Scientist: A tryptophan sits in a loop at the binding site of our target, lipopolysaccharide heptosyltransferase II from Gammaproteobacteria. Facing it is a minibinder of 70 residues, with two helices at the interface.

The target sequence: MNILVIGPSWVGDMMMSHSLYQQLRIQYPHCNIDVMAPNWCKALLARMPEVRNAIEMPLGHGTFALGERYRLGKKLRGQYEMAIVLPNSLKSALIPLFAKISVRRGWKGESRYFLLNDLRNNKRDYPMMVQRYVALAFEKMPYRTRKQSRC

The starting binder: MDVDETIARFAKTLFRLFAEAVELSPEFPEKQRKTIKEALDEWVEFFEKYGSSENKQEIKKALDKFEKKQ

A model of the two together, with the target as the first chain:
């Protein structure tokens, strides 16, 4: 299983995202994790053994370039089964959408309800950013049935 | 494993990553560098609530190293 992470724009936030990659490796022992990030984060990501590739985000923080995001999304088609979108902006979800990635996971924000199909809305359970990142490694709590129990 | 247990379990790796981020800090844009400390401050807050005494000491060492490199 190949996982695309749309990384945060700030180095400090990128450092905190490492705990997410560690948990993803536990959840999916054979997964490949690629992280889309600003160019200055690539050296940091290379120091994370859980990260296969750092993919350069050609767009800086705060820019909105629909055509460039579409072209990059098309280039990535067929490569990933899951995307995890760490920034809360609407534009951060566009590349996974254009890449036609089946599972597009992220926190609710900026009215991007239609761009993410695995939307998480329990932010209040996770007051710290590092907790919010790691929480995205876990599957949604499944719909309860009588046959589901915990030992 | 839950969310908090994951973060606490990999504390040594976080300290190593912080040390590597400090080493790389001259390569980052200036306004990006301050977020290294902000991330460490968040880790300190997390480990104050959930961490062992060893975790707290390792975070403090990482903070001191960052301040000396600045």
């Amino acid at each position: 299983m190949n996982i695309l992470v749309i990384g945060p724009s700030w180095v400090g936030d990128m450092m905190m995202s490492h705990s997410l990659y560690q948990q993803l490796r536990i959840q999916y022992p054979h997964c490949n994790i690629d992280v889309m990030a600003p160019n200055w984060c690539k050296a940091l990501l290379a120091r994370m053994p859980e990260v296969r590739n750092a993919i350069e985000m050609p767009l800086g923080h705060g820019t909105f370039a629909l055509g460039e995001r579409y072209r990059l999304g098309k280039k990535l088609r067929g490569q990933y089964e899951m995307a995890i979108v760490l920034p809360n902006s609407l534009k951060s979800a566009l590349i996974p959408l254009f890449a036609k990635i089946s599972v597009r996971r992220g926190w609710k924000g900026e009215s991007r309800y239609f761009l993410l199909n695995d939307l998480r809305n329990n932010k209040r359970d996770y007051p710290m950013m590092v907790q919010r990142y790691v929480a995205l490694a876990f599957e949604k709590m499944p719909y309860r049935t009588r046959k589901q129990s915990r030992c | 494993m839950d969310v908090d247990e994951t973060i606490a379990r990999f504390a040594k790796t976080l300290f190593r990553l912080f040390a590597e981020a400090v080493e790389l800090s001259p390569e980052f844009p200036e306004k990006q560098r301050k977020t290294i400390k902000e991330a460490l401050d968040e880790w300190v807050e997390f480990f104050e609530k959930y961490g062992s005494s060893e975790n707290k000491q390792e975070i403090k060492k990482a903070l001191d190293k960052f301040e000396k490199k600045q």

Colleague: That is the target's Trp10, and the site also offers several methionines. Every structure and outcome here is a computed prediction, with nothing measured. Each mutant is compared with the parent, meaning the best binder so far.

Scientist: What happens with L17E, A21I and E42Q together?

Colleague: The mutant ranks far lower, with no reliable pose. In the parent, Leu17 rests against the target's Met15, His18, Leu44 and Met48, Ala21 touches target Met15, and Glu42 hydrogen-bonds to the target backbone at Met129 and Val130. A charge in that largely greasy patch around position 17 could be costly, but any of the swaps may contribute.

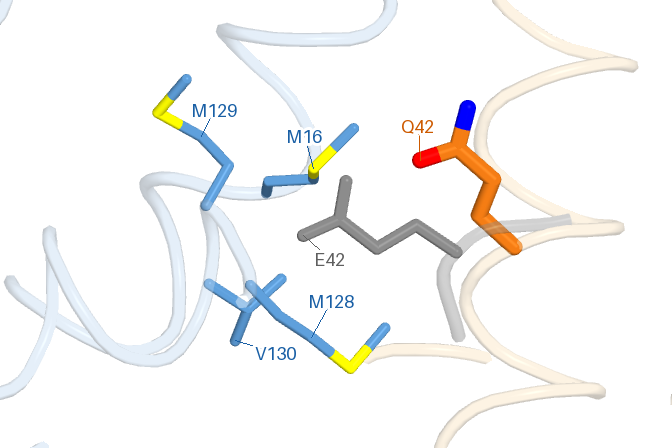
E42Q near target Met16, Met128, Met129 and Val130, with the old side chain gray, the new one orange and target residues blue. Only one of the repeated predictions is pictured each time, with dashes for its possible hydrogen bonds; the text goes by what most predictions agree on, which may be fewer bonds.

Scientist: And E20Y, F28I and Q32E?

Colleague: Predicted binding is much weaker. Tyr20 still touches the target's Arg47 but cannot form the salt bridge that Glu20 makes. Ile28 only grazes target Val11, whereas Phe28 covers both Val11 and Trp40. Glu32 keeps some of the glutamine's hydrogen bonds but loses the one to the target's Ser9 backbone.

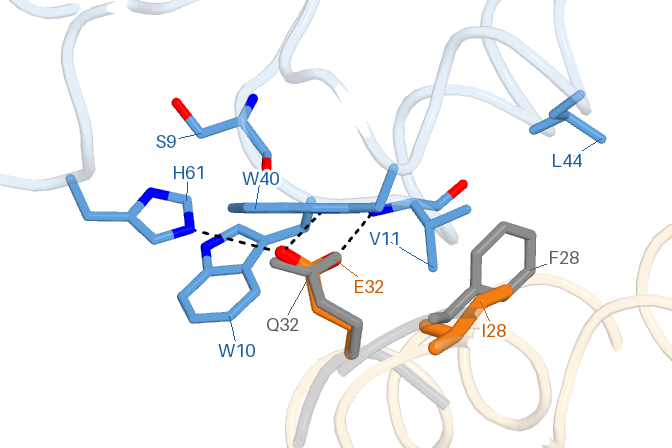
Q32E and F28I, with target Ser9, Trp10, Val11 and Trp40.

Scientist: How about D2T, F10N and T13G?

Colleague: The modelled interface improves, and this becomes the parent. Phe10 lies against the target's Gln22 and Ile26; Asn10 gives up Ile26 but gains a backbone hydrogen bond with Gln22. Positions 2 and 13 make little contact before or after. Elsewhere, binder Leu14, Leu17 and Leu40 gain contacts, so the helices may settle differently, though no single swap can take the credit.

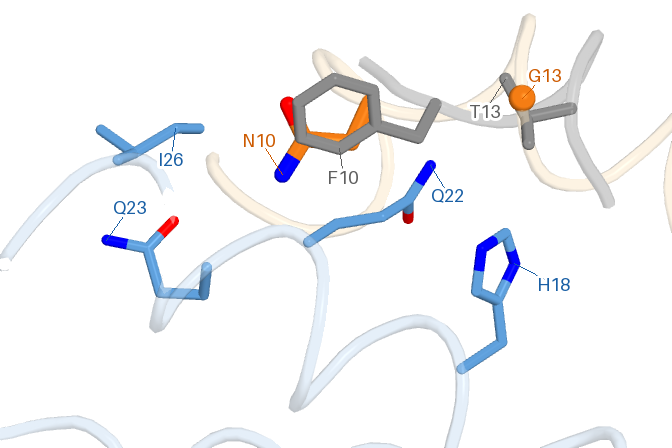
F10N and T13G, with target His18, Gln22, Gln23 and Ile26.

Scientist: What does L17Y do alone?

Colleague: Predicted affinity is far lower. Leu17 reaches the target's His18, Leu44, Arg47 and Met48, while tyrosine keeps only His18 and Met48. Its shape or its polar hydroxyl may sit badly in this patch.

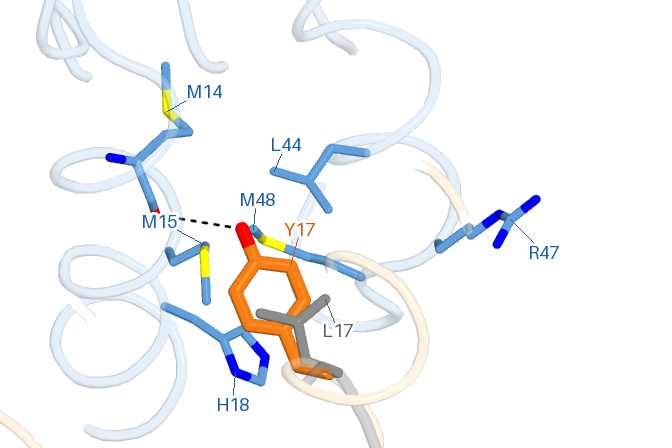
L17Y among target Met15, His18, Leu44, Arg47 and Met48.

Scientist: Take V3A, T35W and I36F.

Colleague: The modelled interface deteriorates sharply. Val3 nestles among the target's Tyr126, Gln131, Val134, Ala135 and Phe138, and alanine holds none of them steadily. Trp35 loses the threonine's hydrogen bond to the target's Gly12 backbone, while Phe36 keeps the isoleucine's partners. The pose shifts, perhaps because one end loses an anchor as the other gains bulk.

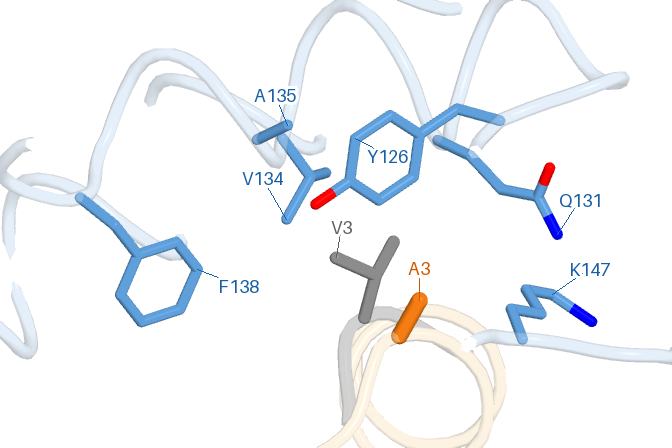
V3A, with target Tyr126, Gln131, Val134, Ala135 and Phe138.

Scientist: What about W43E, on the second helix?

Colleague: It ranks higher and is carried forward. Glutamate touches the same target residues as tryptophan, Met16 and Val130, while binder Thr6 picks up target Val134 and binder Phe46 picks up target Gln131. The large ring is evidently dispensable, and removing it may let its neighbours sit closer.

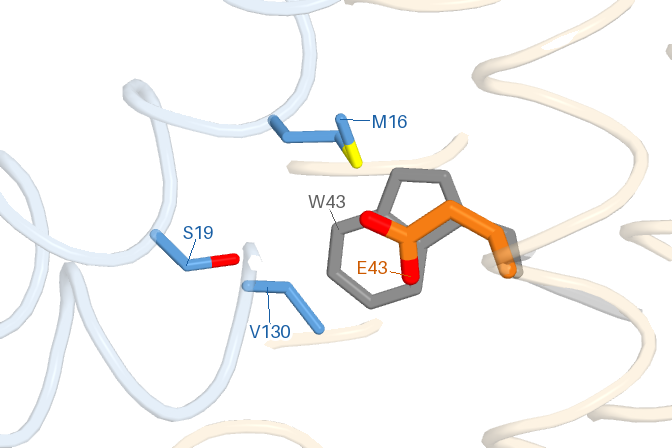
W43E beside target Met16, Ser19 and Val130.

Scientist: Suppose we make I7T, K31M and E42N.

Colleague: That gives much weaker predicted binding. Ile7 spans the target's Val130, Gln131 and Val134, but the smaller, more polar threonine reaches only Val130. Asn42 has no lasting contact, where Glu42 lies against target Met16, Met128 and Met129. Met31 leans more on the target's Trp10 than lysine does, which apparently cannot compensate.

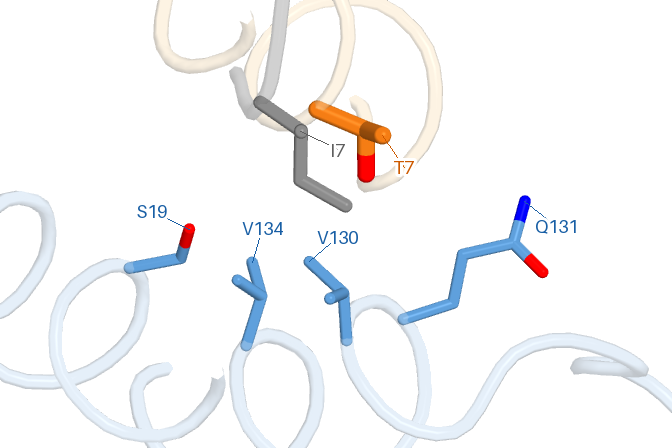
I7T, with target Ser19, Val130, Gln131 and Val134.

Scientist: And T6Y, L24E and Y50R?

Colleague: This mutant ranks far lower, and its placement is too uncertain to read contacts from. In the parent, Thr6 touches the target's Gln23 and Val134, Leu24 covers target Ala43, Leu44 and Arg47, and Tyr50 hardly reaches the target. Crowding at position 6 and a charge replacing leucine are both plausible causes.

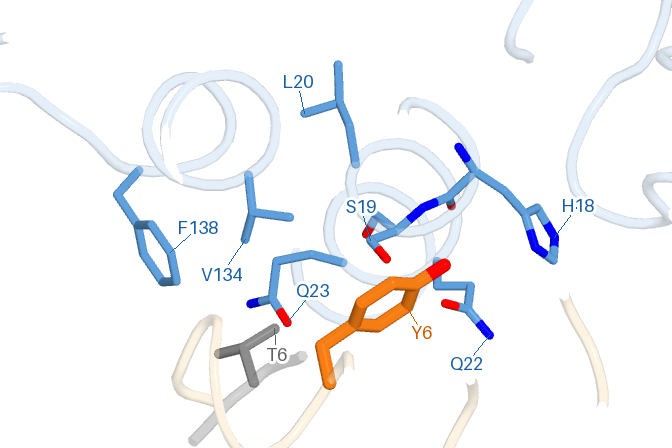
T6Y laid onto the parent's pose, with target Gln22, Gln23, Val134 and Phe138.

Scientist: What comes of E45S?

Colleague: Predicted affinity is lower. Glu45 lies along the target's Met128, which serine scarcely reaches. Length probably matters here, since even a charged side chain has a carbon stem that can rest on methionine.

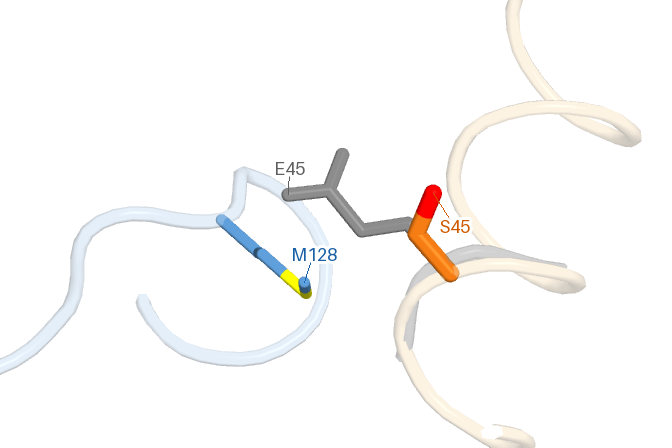
E45S beside target Met128.

Scientist: How do L17A, K31R and E42W fare?

Colleague: The modelled interface deteriorates badly. Ala17 touches the target's Met15 and His18 but leaves Leu44, Arg47 and Met48, suggesting it is too small for the patch. Trp42 retains only target Met16 and loses the backbone hydrogen bond to Met129. Arg31 adds contact with the target's Trp10, but its own effect cannot be separated.

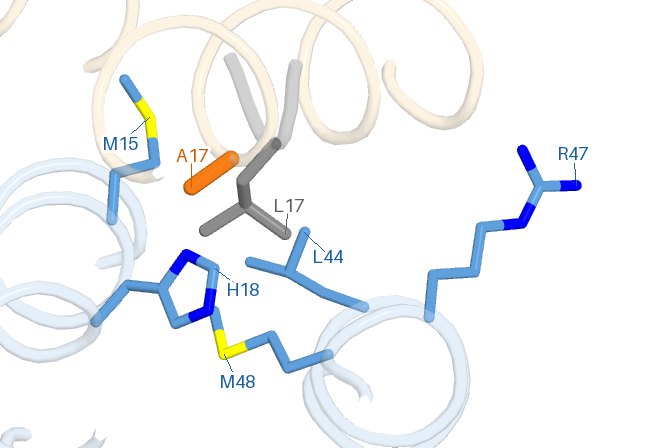
L17A, with target Met15, His18, Leu44, Arg47 and Met48.

Scientist: Consider L24V, A39K and E42F.

Colleague: Predicted binding is far weaker. The shorter Val24 loses the target's Ala43 and Leu44 and just brushes Arg47, and Phe42 finds no stable partner. Lys39 trades the alanine's contact with target Met16 for a salt bridge to target Asp13. A new charge pair does not guarantee a better design when packing is lost around it.

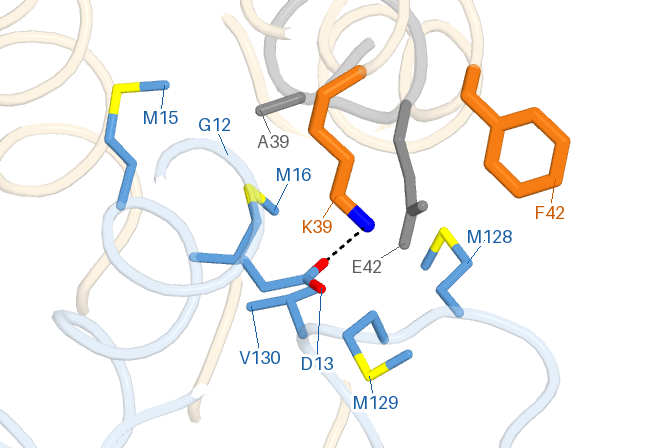
A39K and E42F, with target Gly12, Asp13, Met16 and Met128.

Scientist: Does F46L change much?

Colleague: It ranks much lower. Phe46 touches the target's Met128 and Gln131, and leucine keeps only Met128. Binder Asn10, Ile36 and Leu40 also lose contacts, though others gain some. The ring's reach may help seat the whole binder.

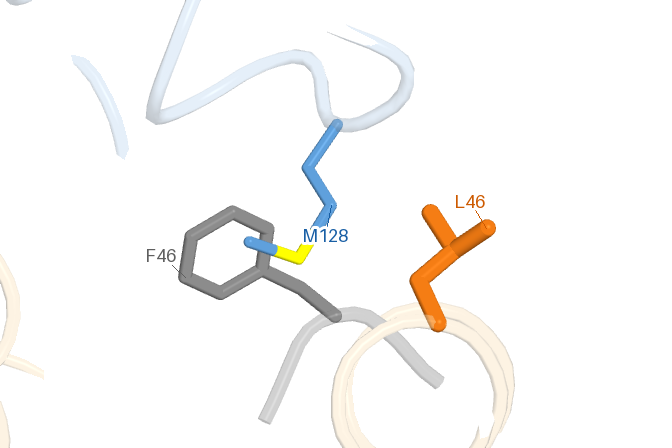
F46L near target Met128, with the old binder laid onto the new pose.

Scientist: What about K31A?

Colleague: Predicted affinity is lower. Lysine and alanine both only skim the target's Trp10, so the contacts do not explain the drop.

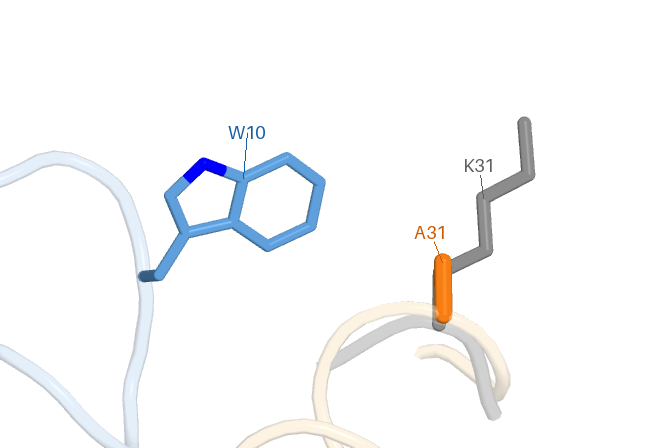
K31A beside target Trp10.

Scientist: And R9Q, on the first helix?

Colleague: The modelled interface deteriorates greatly. Arg9 has only a glancing contact with the target's Ile26, and glutamine has no steady one. That seems too little to account for so large an effect.

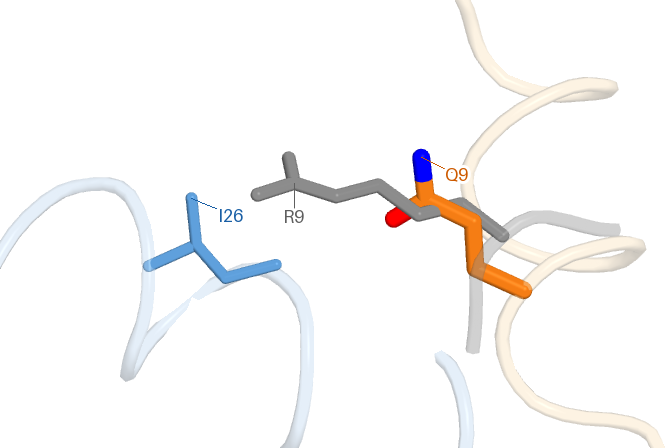
R9Q near target Ile26.

Scientist: What do L17F, T35S and E42I give?

Colleague: Predicted binding is stronger, so these swaps join the parent. Phe17 keeps the leucine's partners on the target, His18, Leu44, Arg47 and Met48, and adds Met15. Ser35 preserves the contact with target Trp10 and the hydrogen bond to the Gly12 backbone. Ile42 touches only target Met16, so the glutamate's hydrogen bond is not essential. Phenylalanine's fit hints that tyrosine's trouble is its hydroxyl, although L17F is never tested alone.

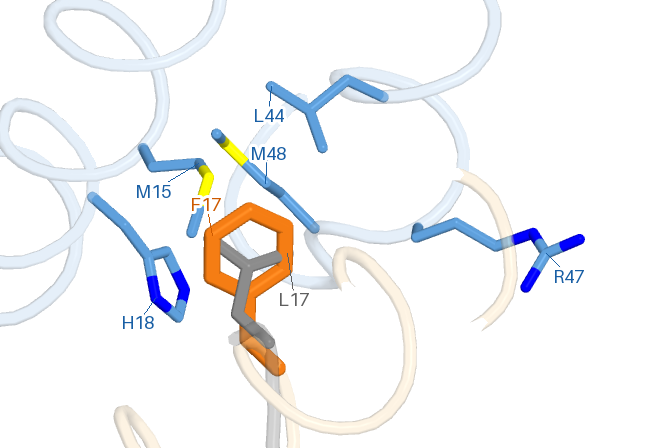
L17F among target Met15, His18, Leu44, Arg47 and Met48.

Scientist: And F18N, A21G and Q32K?

Colleague: The mutant ranks far lower and has no dependable pose. In the parent, Phe18 and Ala21 both press on the target's Met15, while Gln32 fits among target Trp10, Val11 and Trp40 and hydrogen-bonds to the Val11 backbone. The swaps may strip nonpolar cover from the methionine, loosen the helix and disturb that bond.

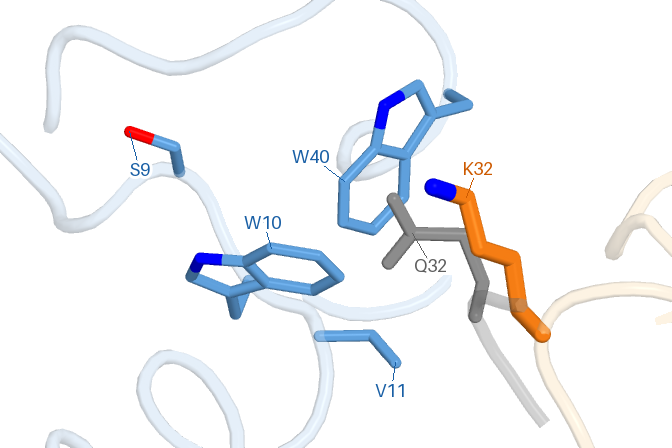
Q32K, with target Ser9, Trp10, Val11 and Trp40.

Scientist: Which design is best overall?

Colleague: The one carrying D2T, F10N, T13G, L17F, T35S, E42I and W43E. It ranks far higher than the start, and its predicted interface is confident.

Its sequence: MTVDETIARNAKGLFRFFAEAVELSPEFPEKQRKSIKEALDIEVEFFEKYGSSENKQEIKKALDKFEKKQ

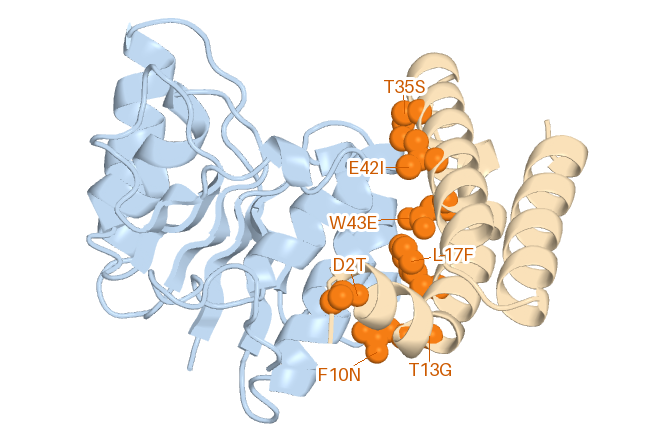
The final complex, with the target pale blue, the binder pale orange and side chains that differ from the start as orange spheres.

Scientist: So what does this target want from a binder?

Colleague: The predictions favor nonpolar side chains of well-matched size along the first helix: Val3 and Ile7 around the target's Val134, Phe17 in the patch from target Met15 to Met48, and Leu24 over target Leu44. Binder Phe18 and Ala21 cover the target's Met15, and binder Phe46 and the long Glu45 lie on its Met128.

They also favor a few polar partners: Asn10 at the target's Gln22, Glu20 paired with its Arg47, and Gln32 and a small hydroxyl residue at 35 bonding to the backbone just past its Trp10. Glutamate is preferred to tryptophan at 43, and Arg9 and Lys31 are worth keeping despite their sparse contacts.

On the binder, the predictions argue against tyrosine at 17, leucine at 46 and serine at 45. With less certainty, because those swaps come in groups, they also argue against shrinking 3, 7, 17 or 24, or placing a charge at 17, 24 or 32.